# A minibinder for an HK97 gp10 family phage protein

The target is an HK97 gp10 family phage protein from Micrococcaceae. Its binding site combines a largely nonpolar surface, spread over several helices, with the exposed edge of a strand.

Target sequence: MRASPVAKSLRVKIDGAGQLKAAGARAAGRIKQELQSALEAEAAELEQDAQDNVRVDSGDLRDSIEARVGDMTADVAPRSGNLDGPYEKAMVNEFGKSSDPGHPYMVPAAEASRKRWPERARQAIERGANG

Starting binder sequence: SFEEFLERILYLLFAAIANGGELPEDFDDGFDEAMEDLTDEQKEAIKEEKKEQKKILKKKGSASSIIDLILSIILVLVESSIKVSLPN

Folding the sequences together gives this model.
């Protein structure tokens, strides 16, 4: 009994597509793993920069700043659950008001991260792709 | 999800490489299909880069051009993954 030419052609086509999907999934997994680790490192550095920027006499504001990292997401913010008067402490420290000129802490940290993160991410993609 | 988007996009890249480096006829449809794995926020973040990709796809498709465009899309999405917020 011999396989038909059509059955042979279909088998080769299916095997090739399956191998391409598997290769894509492995590369995506490696790249995602490297990006996730880089995101955690970047978010931690952004958190530390923001904490370092807070005025020395605003320790509860400094301590309220927390990075929360999920699946390819990161959010860095002062967390209002640890602040009395979160609007005044977080917003007035950043932007000021008529009687308080403010002392920006989150925006400068975000700007530093914006300059740093693209290169860190590119390097993570390269590590995952080459792994 | 982002990982599912990567799987579909890398599959399209590998298929183009297997096709002698030429853009497959259904590449644009495959790209649009991969976009379904992204959130509306992610789609908006890459809106301008996607327009540039459509120009390149119509002009010349090669594996190296596709690699560059896929990397630029991934980097735009990754750039939007970090948010800074303040209490409202």
């Amino acid at each position: 009994m011999r396989a038909s030419p059509v059955a042979k052609s279909l088998r080769v086509k299916i095997d090739g597509a399956g191998q391409l999907k598997a290769a894509g999934a492995r590369a995506a997994g490696r790249i995602k793993q490297e990006l996730q680790s880089a995101l955690e490192a970047e978010a931690a550095e952004l958190e530390q920069d923001a904490q370092d920027n807070v005025r020395v006499d605003s320790g509860d504001l400094r301590d309220s700043i927390e990075a929360r990292v999920g699946d390819m997401t990161a959010d860095v913010a002062p967390r209002s659950g640890n602040l009395d008067g979160p609007y005044e402490k977080a917003m007035v420290n950043e932007f000021g008001k008529s009687s308080d000129p403010g002392h920006p802490y989150m925006v400068p940290a975000a700007e530093a991260s914006r300059k740093r993160w693209p290169e860190r991410a590119r390097q993570a993609i390269e590590r995952g792709a080459n792994g | 999800s982002f990982e599912e988007f990567l799987e579909r996009i890398l599959y399209l890249l590998f298929a183009a490489i297997a096709n002698g480096g030429e853009l497959p006829e259904d590449f644009d449809d495959g790209f649009d299909e991969a976009m379904e794995d992204l959130t509306d926020e992610q789609k908006e973040a890459i809106k301008e880069e996607k327009k540039e990709q459509k120009k390149i796809l119509k002009k010349k498709g090669s594996a190296s051009s596709i690699i560059d465009l896929i990397l630029s899309i991934i980097l735009v999405l990754v750039e939007s993954s970090i948010k800074v917020s303040l209490p409202n």

The 88-residue binder lays helices 1 and 4 against the target's helices, while a short strand near its C terminus pairs with target A74 and V76. All structures here are computed rather than measured, as is every verdict on whether a mutation strengthens, weakens or maintains binding.

## Helix 4 and the paired strand

What does L71P, in binder helix 4, do to the starting design?

Prediction: It is expected to reduce affinity. Leucine only grazes target I125, and proline makes no lasting contact. With so little packing lost, the likelier cost is to the helix, since proline lacks the amide hydrogen needed for helical hydrogen bonding.

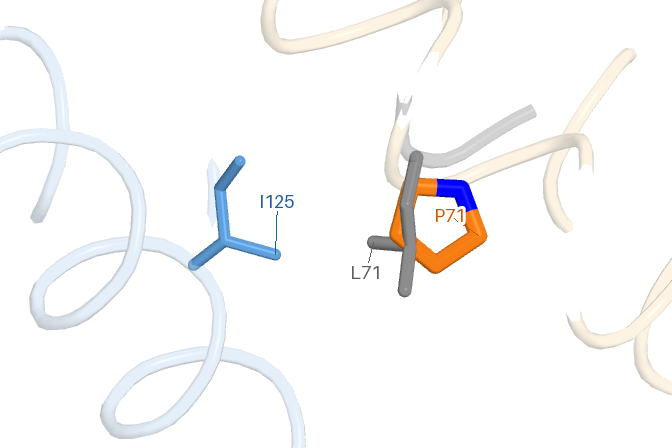
Binder L71P near target I125, with the old side chain gray, the new one orange and target residues blue. These views use one predicted model apiece and draw its polar contacts as dashes; the discussion ignores those that don't recur across predictions.

How does S85K, in the binder's strand, compare with the start?

Prediction: Computed binding is about the same. Serine's hydrogen bond to target D75 becomes a salt bridge with added packing, and backbone pairing with target V76 persists. An exposed charge pair may gain little over the hydrogen bond it replaces. The mutation is not kept.

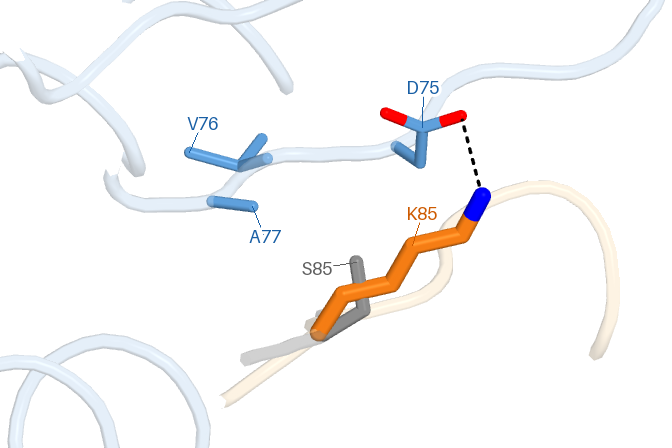
Binder S85K beside target D75, V76 and A77.

What follows from S81A, in the loop before the binder's strand?

Prediction: The mutation is predicted to be neutral and is set aside. Alanine adds contact with target M72, while the hydrogen bond to target A74 survives, as it uses only backbone atoms.

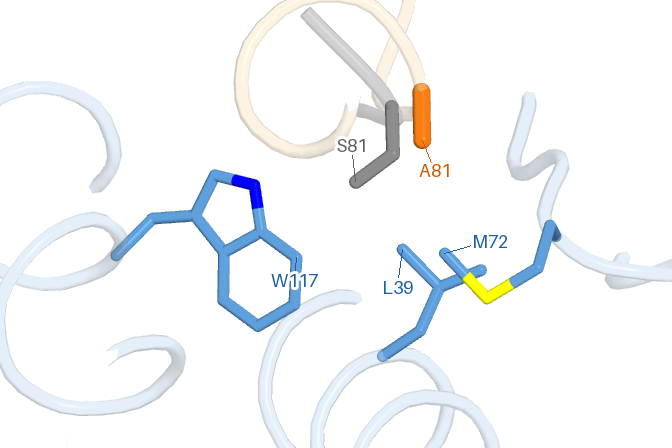
Binder S81A with target L39, M72 and W117.

Does removing a charge from binder helix 4 with E79Q matter?

Prediction: Expected affinity is essentially unchanged. Glutamate just brushes target W117, and glutamine lies as loosely against W117 and P118. Neither polar side chain appears to make much use of these rings, and the start remains the running best.

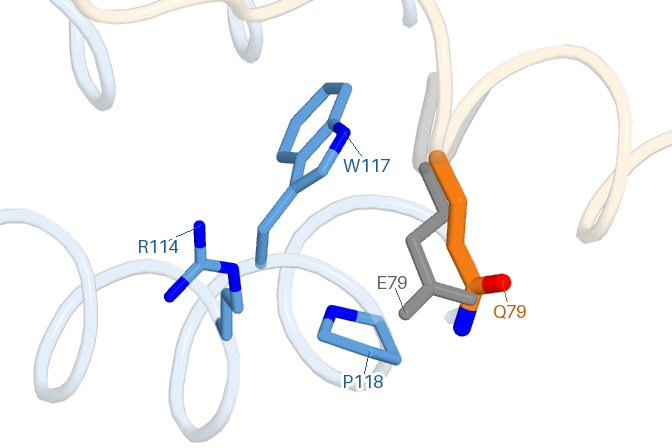
Binder E79Q near target R114, W117 and P118.

What happens with I82F, in the binder's strand?

Prediction: This variant is predicted to bind far more weakly. Isoleucine sits among target L39, E42 and W117. Phenylalanine reaches target A43, L46 and A74 but leaves W117. Binder V78 also loses its backbone hydrogen bond to target W117, and binder V84 its contact with target L46, suggesting that the ring fits only by displacing its neighbors.

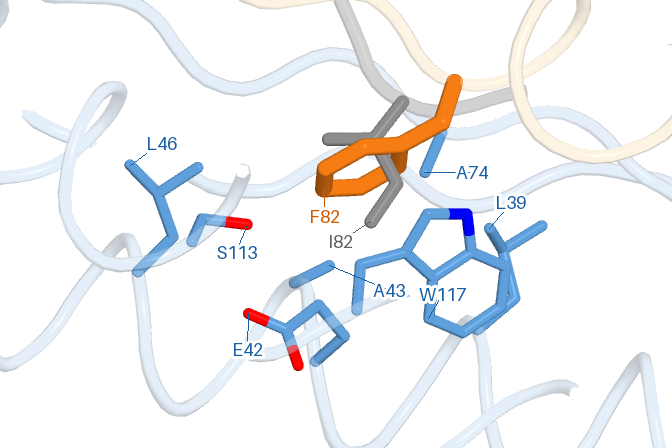
Binder I82F among target L39, E42, A43, L46, A74 and W117.

## Helix 1 and the surface around target W117

How does the design respond to L6Y, in binder helix 1?

Prediction: Computed binding goes down sharply. Leucine rests on the small target A28, whereas tyrosine lies against target K32, L35 and M72. Binder F2, E7 and L10 lose contact with target L35, A25 and A27, respectively, so the larger side chain probably disturbs how the whole helix sits.

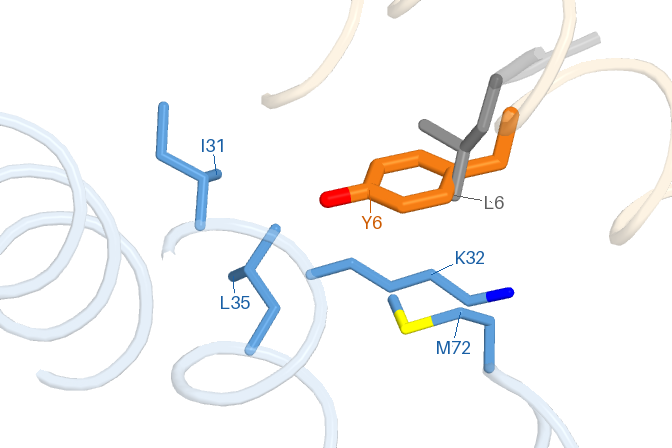
Binder L6Y with target I31, K32, L35 and M72, the old binder overlaid on the new pose.

What is the effect of E79L, in binder helix 4?

Prediction: It is expected to enhance affinity. Where glutamate hardly reached the target, leucine packs against its W117 and P118. Binder L6 also gains target I31 and K32. Since glutamine made no difference here, the benefit probably comes from nonpolar packing more than from charge removal. This variant becomes the running best.

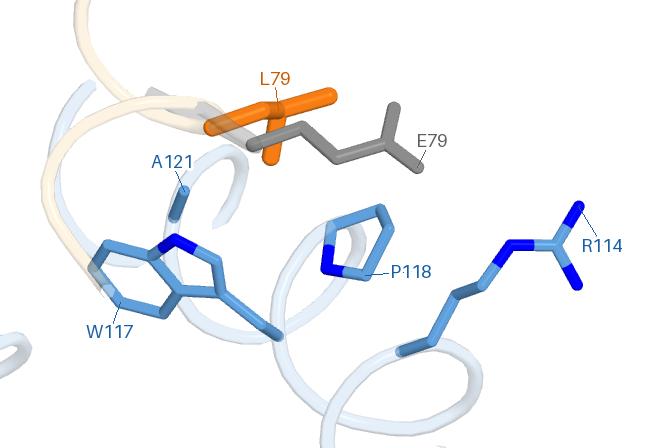
Binder E79L beside target W117, P118 and A121.

On this background, what does the charge reversal E7K do in binder helix 1?

Prediction: Computed binding holds about level. Both side chains lie on target A25 and A28, presumably through their hydrocarbon stems, leaving the charged tip with little role. The binder keeps E7.

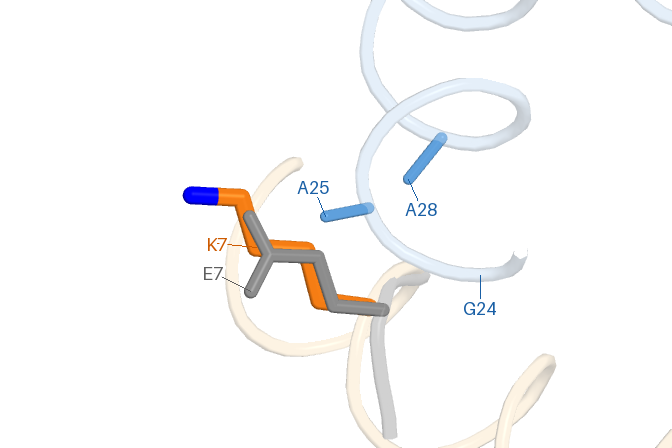
Binder E7K with target G24, A25 and A28.

What comes of I82A, in the binder's strand?

Prediction: The variant is expected to be a weaker binder. Alanine touches target M72 and makes a backbone hydrogen bond to W117, but gives up isoleucine's packing on target L39, E42 and W117. Binder V78 loses its own hydrogen bond to that tryptophan. Together with I82F, this suggests a pocket suited to a medium-sized aliphatic side chain.

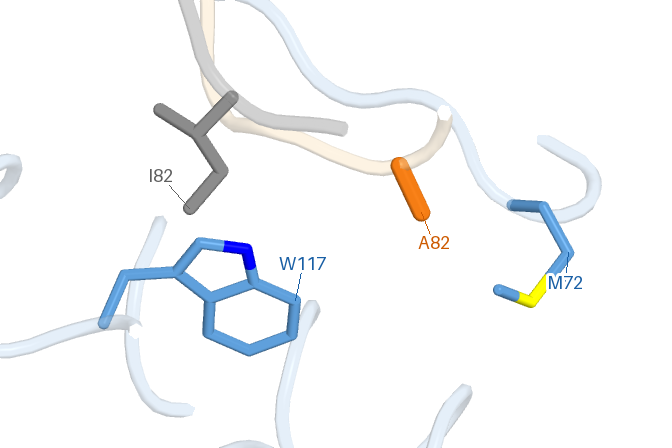
Binder I82A with target M72 and W117, the old binder superimposed on the new pose.

And what comes of V78A, in binder helix 4?

Prediction: The design is predicted to bind more tightly. Alanine retains contact with target L35 and the backbone hydrogen bond to W117, while shedding valine's packing on target M72 and W117. Binder I82 now reaches target A43, L46 and A74, so a smaller neighbor may let it settle deeper. V78A joins E79L in the running best.

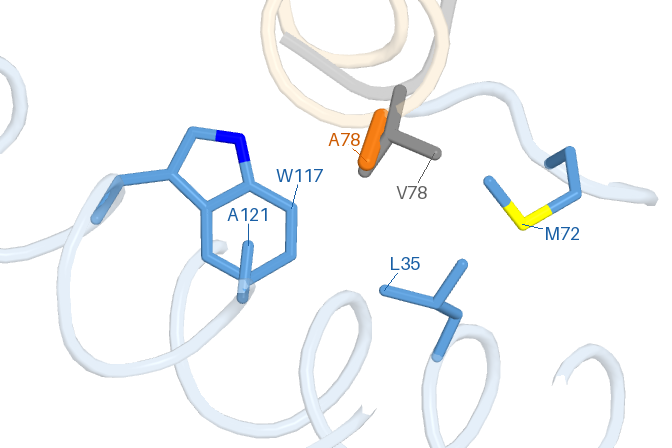
Binder V78A among target L35, M72, W117 and A121.

How does F2L, at the start of binder helix 1, fare?

Prediction: It is predicted to be deleterious. Phenylalanine spans target K32, L35 and M72, but leucine reaches only M72. A new salt bridge from binder E3 to target K32 apparently cannot make up for the ring's broad coverage.

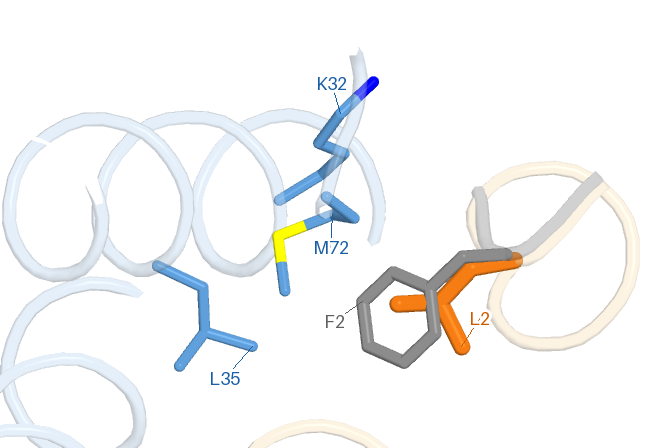
Binder F2L with target K32, L35 and M72.

## Across the helical faces and the strand

What results from combining binder F14L in helix 1, E22K in a loop, and L71K and L77A in helix 4?

Prediction: Computed binding goes up. Binder position 14 shifts from target A23, G24 and A27 to L20 and A23. Binder K71 packs along target I125 and E126 and forms a salt bridge with the latter, where leucine merely skimmed I125. Binder positions 22 and 77 have no stable target contact before or after.

Lysine's nonpolar stem and positive tip plausibly suit that patch, but no mutation is tested alone, so none can take the credit. All four pass into the running best.

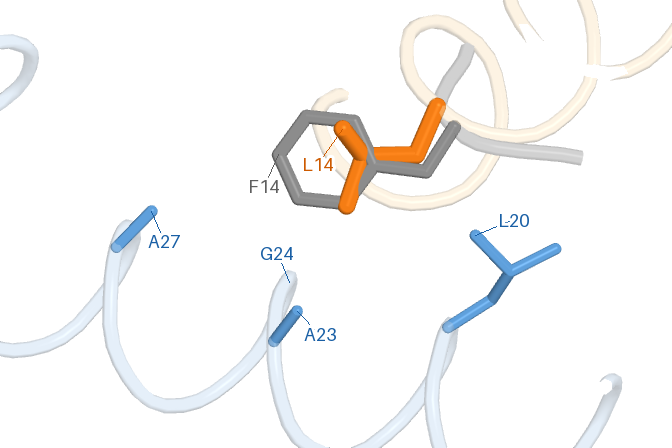
Binder F14L beside target L20, A23, G24 and A27.

What about binder F2H and L6Y in helix 1, with V84A in the strand and P87T just beyond it?

Prediction: Together they are expected to reduce affinity greatly. Binder H2 loses target L35, and Y6 leaves target A28, I31 and K32 for L35 and M72. Binder A84 keeps target M106 but loses L46 and A110, while T87 retains little of proline's packing on target P78, Y87 and A90. L6Y was costly alone and may contribute again, though the shares cannot be separated.

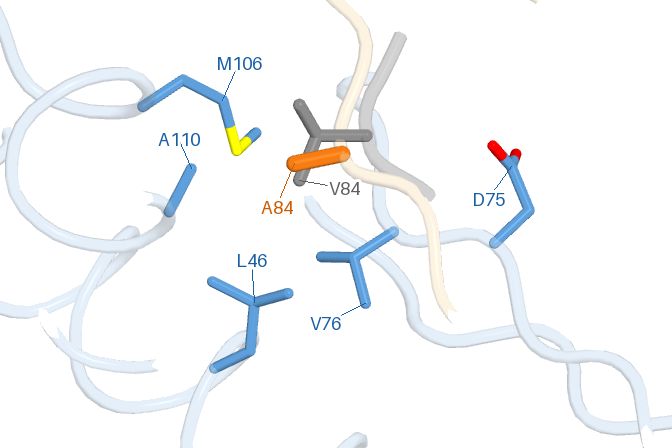
Binder V84A with target L46, V76, M106 and A110.

What does K83R do in the binder's strand?

Prediction: The mutation is predicted to be neutral. Either residue pairs with target A74 and V76 through its backbone, which probably explains the tolerance. The binder retains K83.

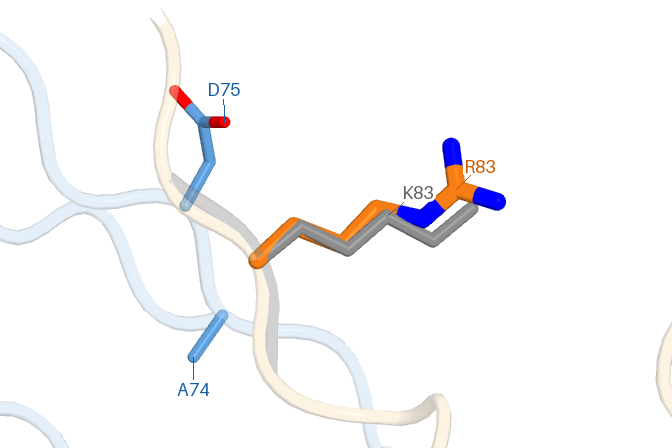
Binder K83R beside target A74 and D75.

How does the binder fare with E3W and A18F in helix 1, A78Y in helix 4 and P87F in the tail?

Prediction: It is predicted to bind more weakly. Binder W3 extends beyond target K32 to L35, Q36 and M72 and hydrogen bonds to target D71, while binder F18 newly reaches target L20. Binder Y78 packs more widely but loses the backbone hydrogen bond to target W117. Binder F87 trades target Y87 and A90 for a patch including M91, Y105 and M106.

The pose shifts, and binder F2, L6 and E7 each lose packing. The added bulk may make new contacts at the expense of the existing fit.

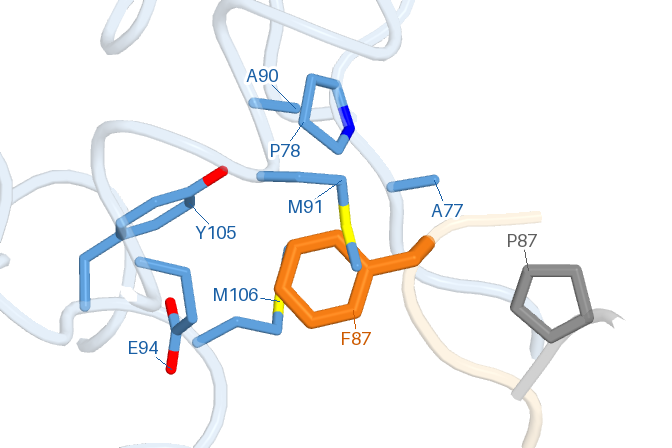
Binder P87F among target P78, M91, E94, Y105 and M106, the old binder overlaid on the new pose.

What follows from binder F2W and Y11D in helix 1, plus L75I and L79G in helix 4?

Prediction: Computed binding goes down. Binder W2 exchanges target L35 for K32, and D11 replaces tyrosine's packing on target L20 and K21 with a salt bridge to K21. Binder I75 adds contact with target P118 and a backbone hydrogen bond to W117, both of which G79 gives up. Lost nonpolar packing and glycine's flexibility are plausible causes, but neither is isolated.

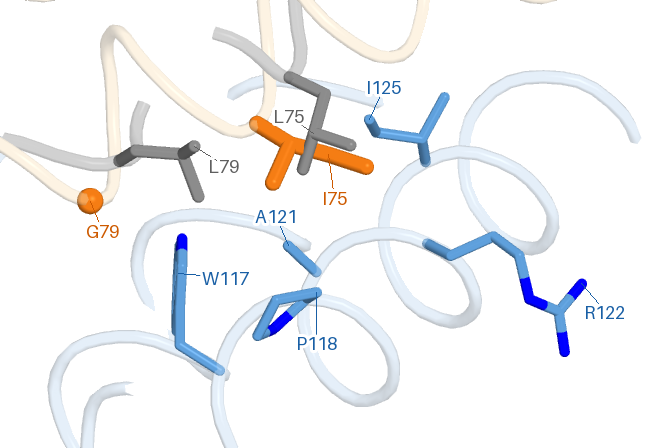
Binder L75I and L79G with target W117, P118, A121, R122 and I125.

What happens when binder F2W and L6M in helix 1 accompany I82W and K83N in the strand?

Prediction: This is expected to be a far weaker binder. It cannot be placed reliably on the target, so there are no new contacts to explain the result. Given I82F, tryptophan may overfill the pocket that isoleucine occupies between target E42, L46 and W117, but that is conjecture.

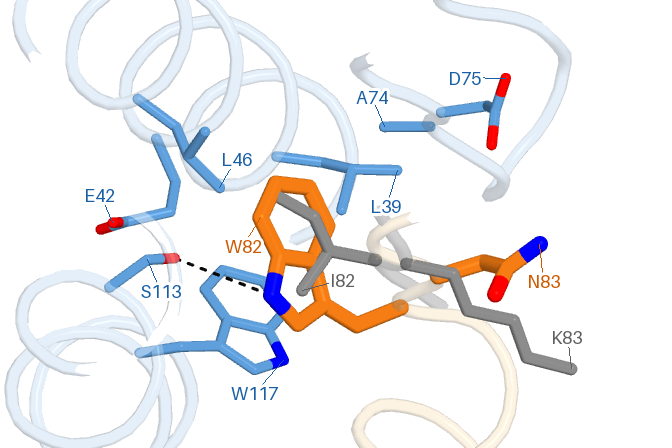
Binder I82W and K83N with target L39, E42, L46, A74, D75 and W117.

## The whole interface

The best design overall carries F14L, E22K, L71K, L77A, V78A and E79L. It is predicted to bind far more tightly than the start, and its interface is modelled with confidence.

Final binder sequence: SFEEFLERILYLLLAAIANGGKLPEDFDDGFDEAMEDLTDEQKEAIKEEKKEQKKILKKKGSASSIIDLIKSIILVAALSSIKVSLPN

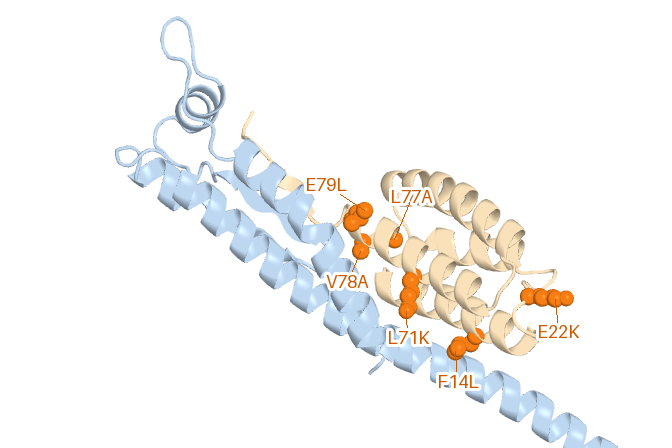
The final complex, with the target pale blue, the binder pale orange and side chains that differ from the start as orange spheres.

The predictions favor two closely fitting helical faces and a strand paired with target A74 and V76. On binder helix 1, they favor phenylalanine at position 2 over target L35 and M72, and leucine at 6 against target A28, with binder L10, Y11 and L14 continuing the face. On helix 4, they favor a small residue at 78 and a nonpolar one at 79, beside target W117 and P118. Binder K71 complements target E126, though its support comes only from a combined variant.

Along the binder's strand and tail, isoleucine is the preferred residue of those tried at 82, and V84, L86 and P87 supply further nonpolar packing. Binder positions 7, 81, 83 and 85 tolerate the substitutions tested. The predictions argue against proline at binder position 71, bulky rings at 6 or 82, and smaller side chains at 2 or 82. They also discourage adding contacts that pull neighboring residues away from the target.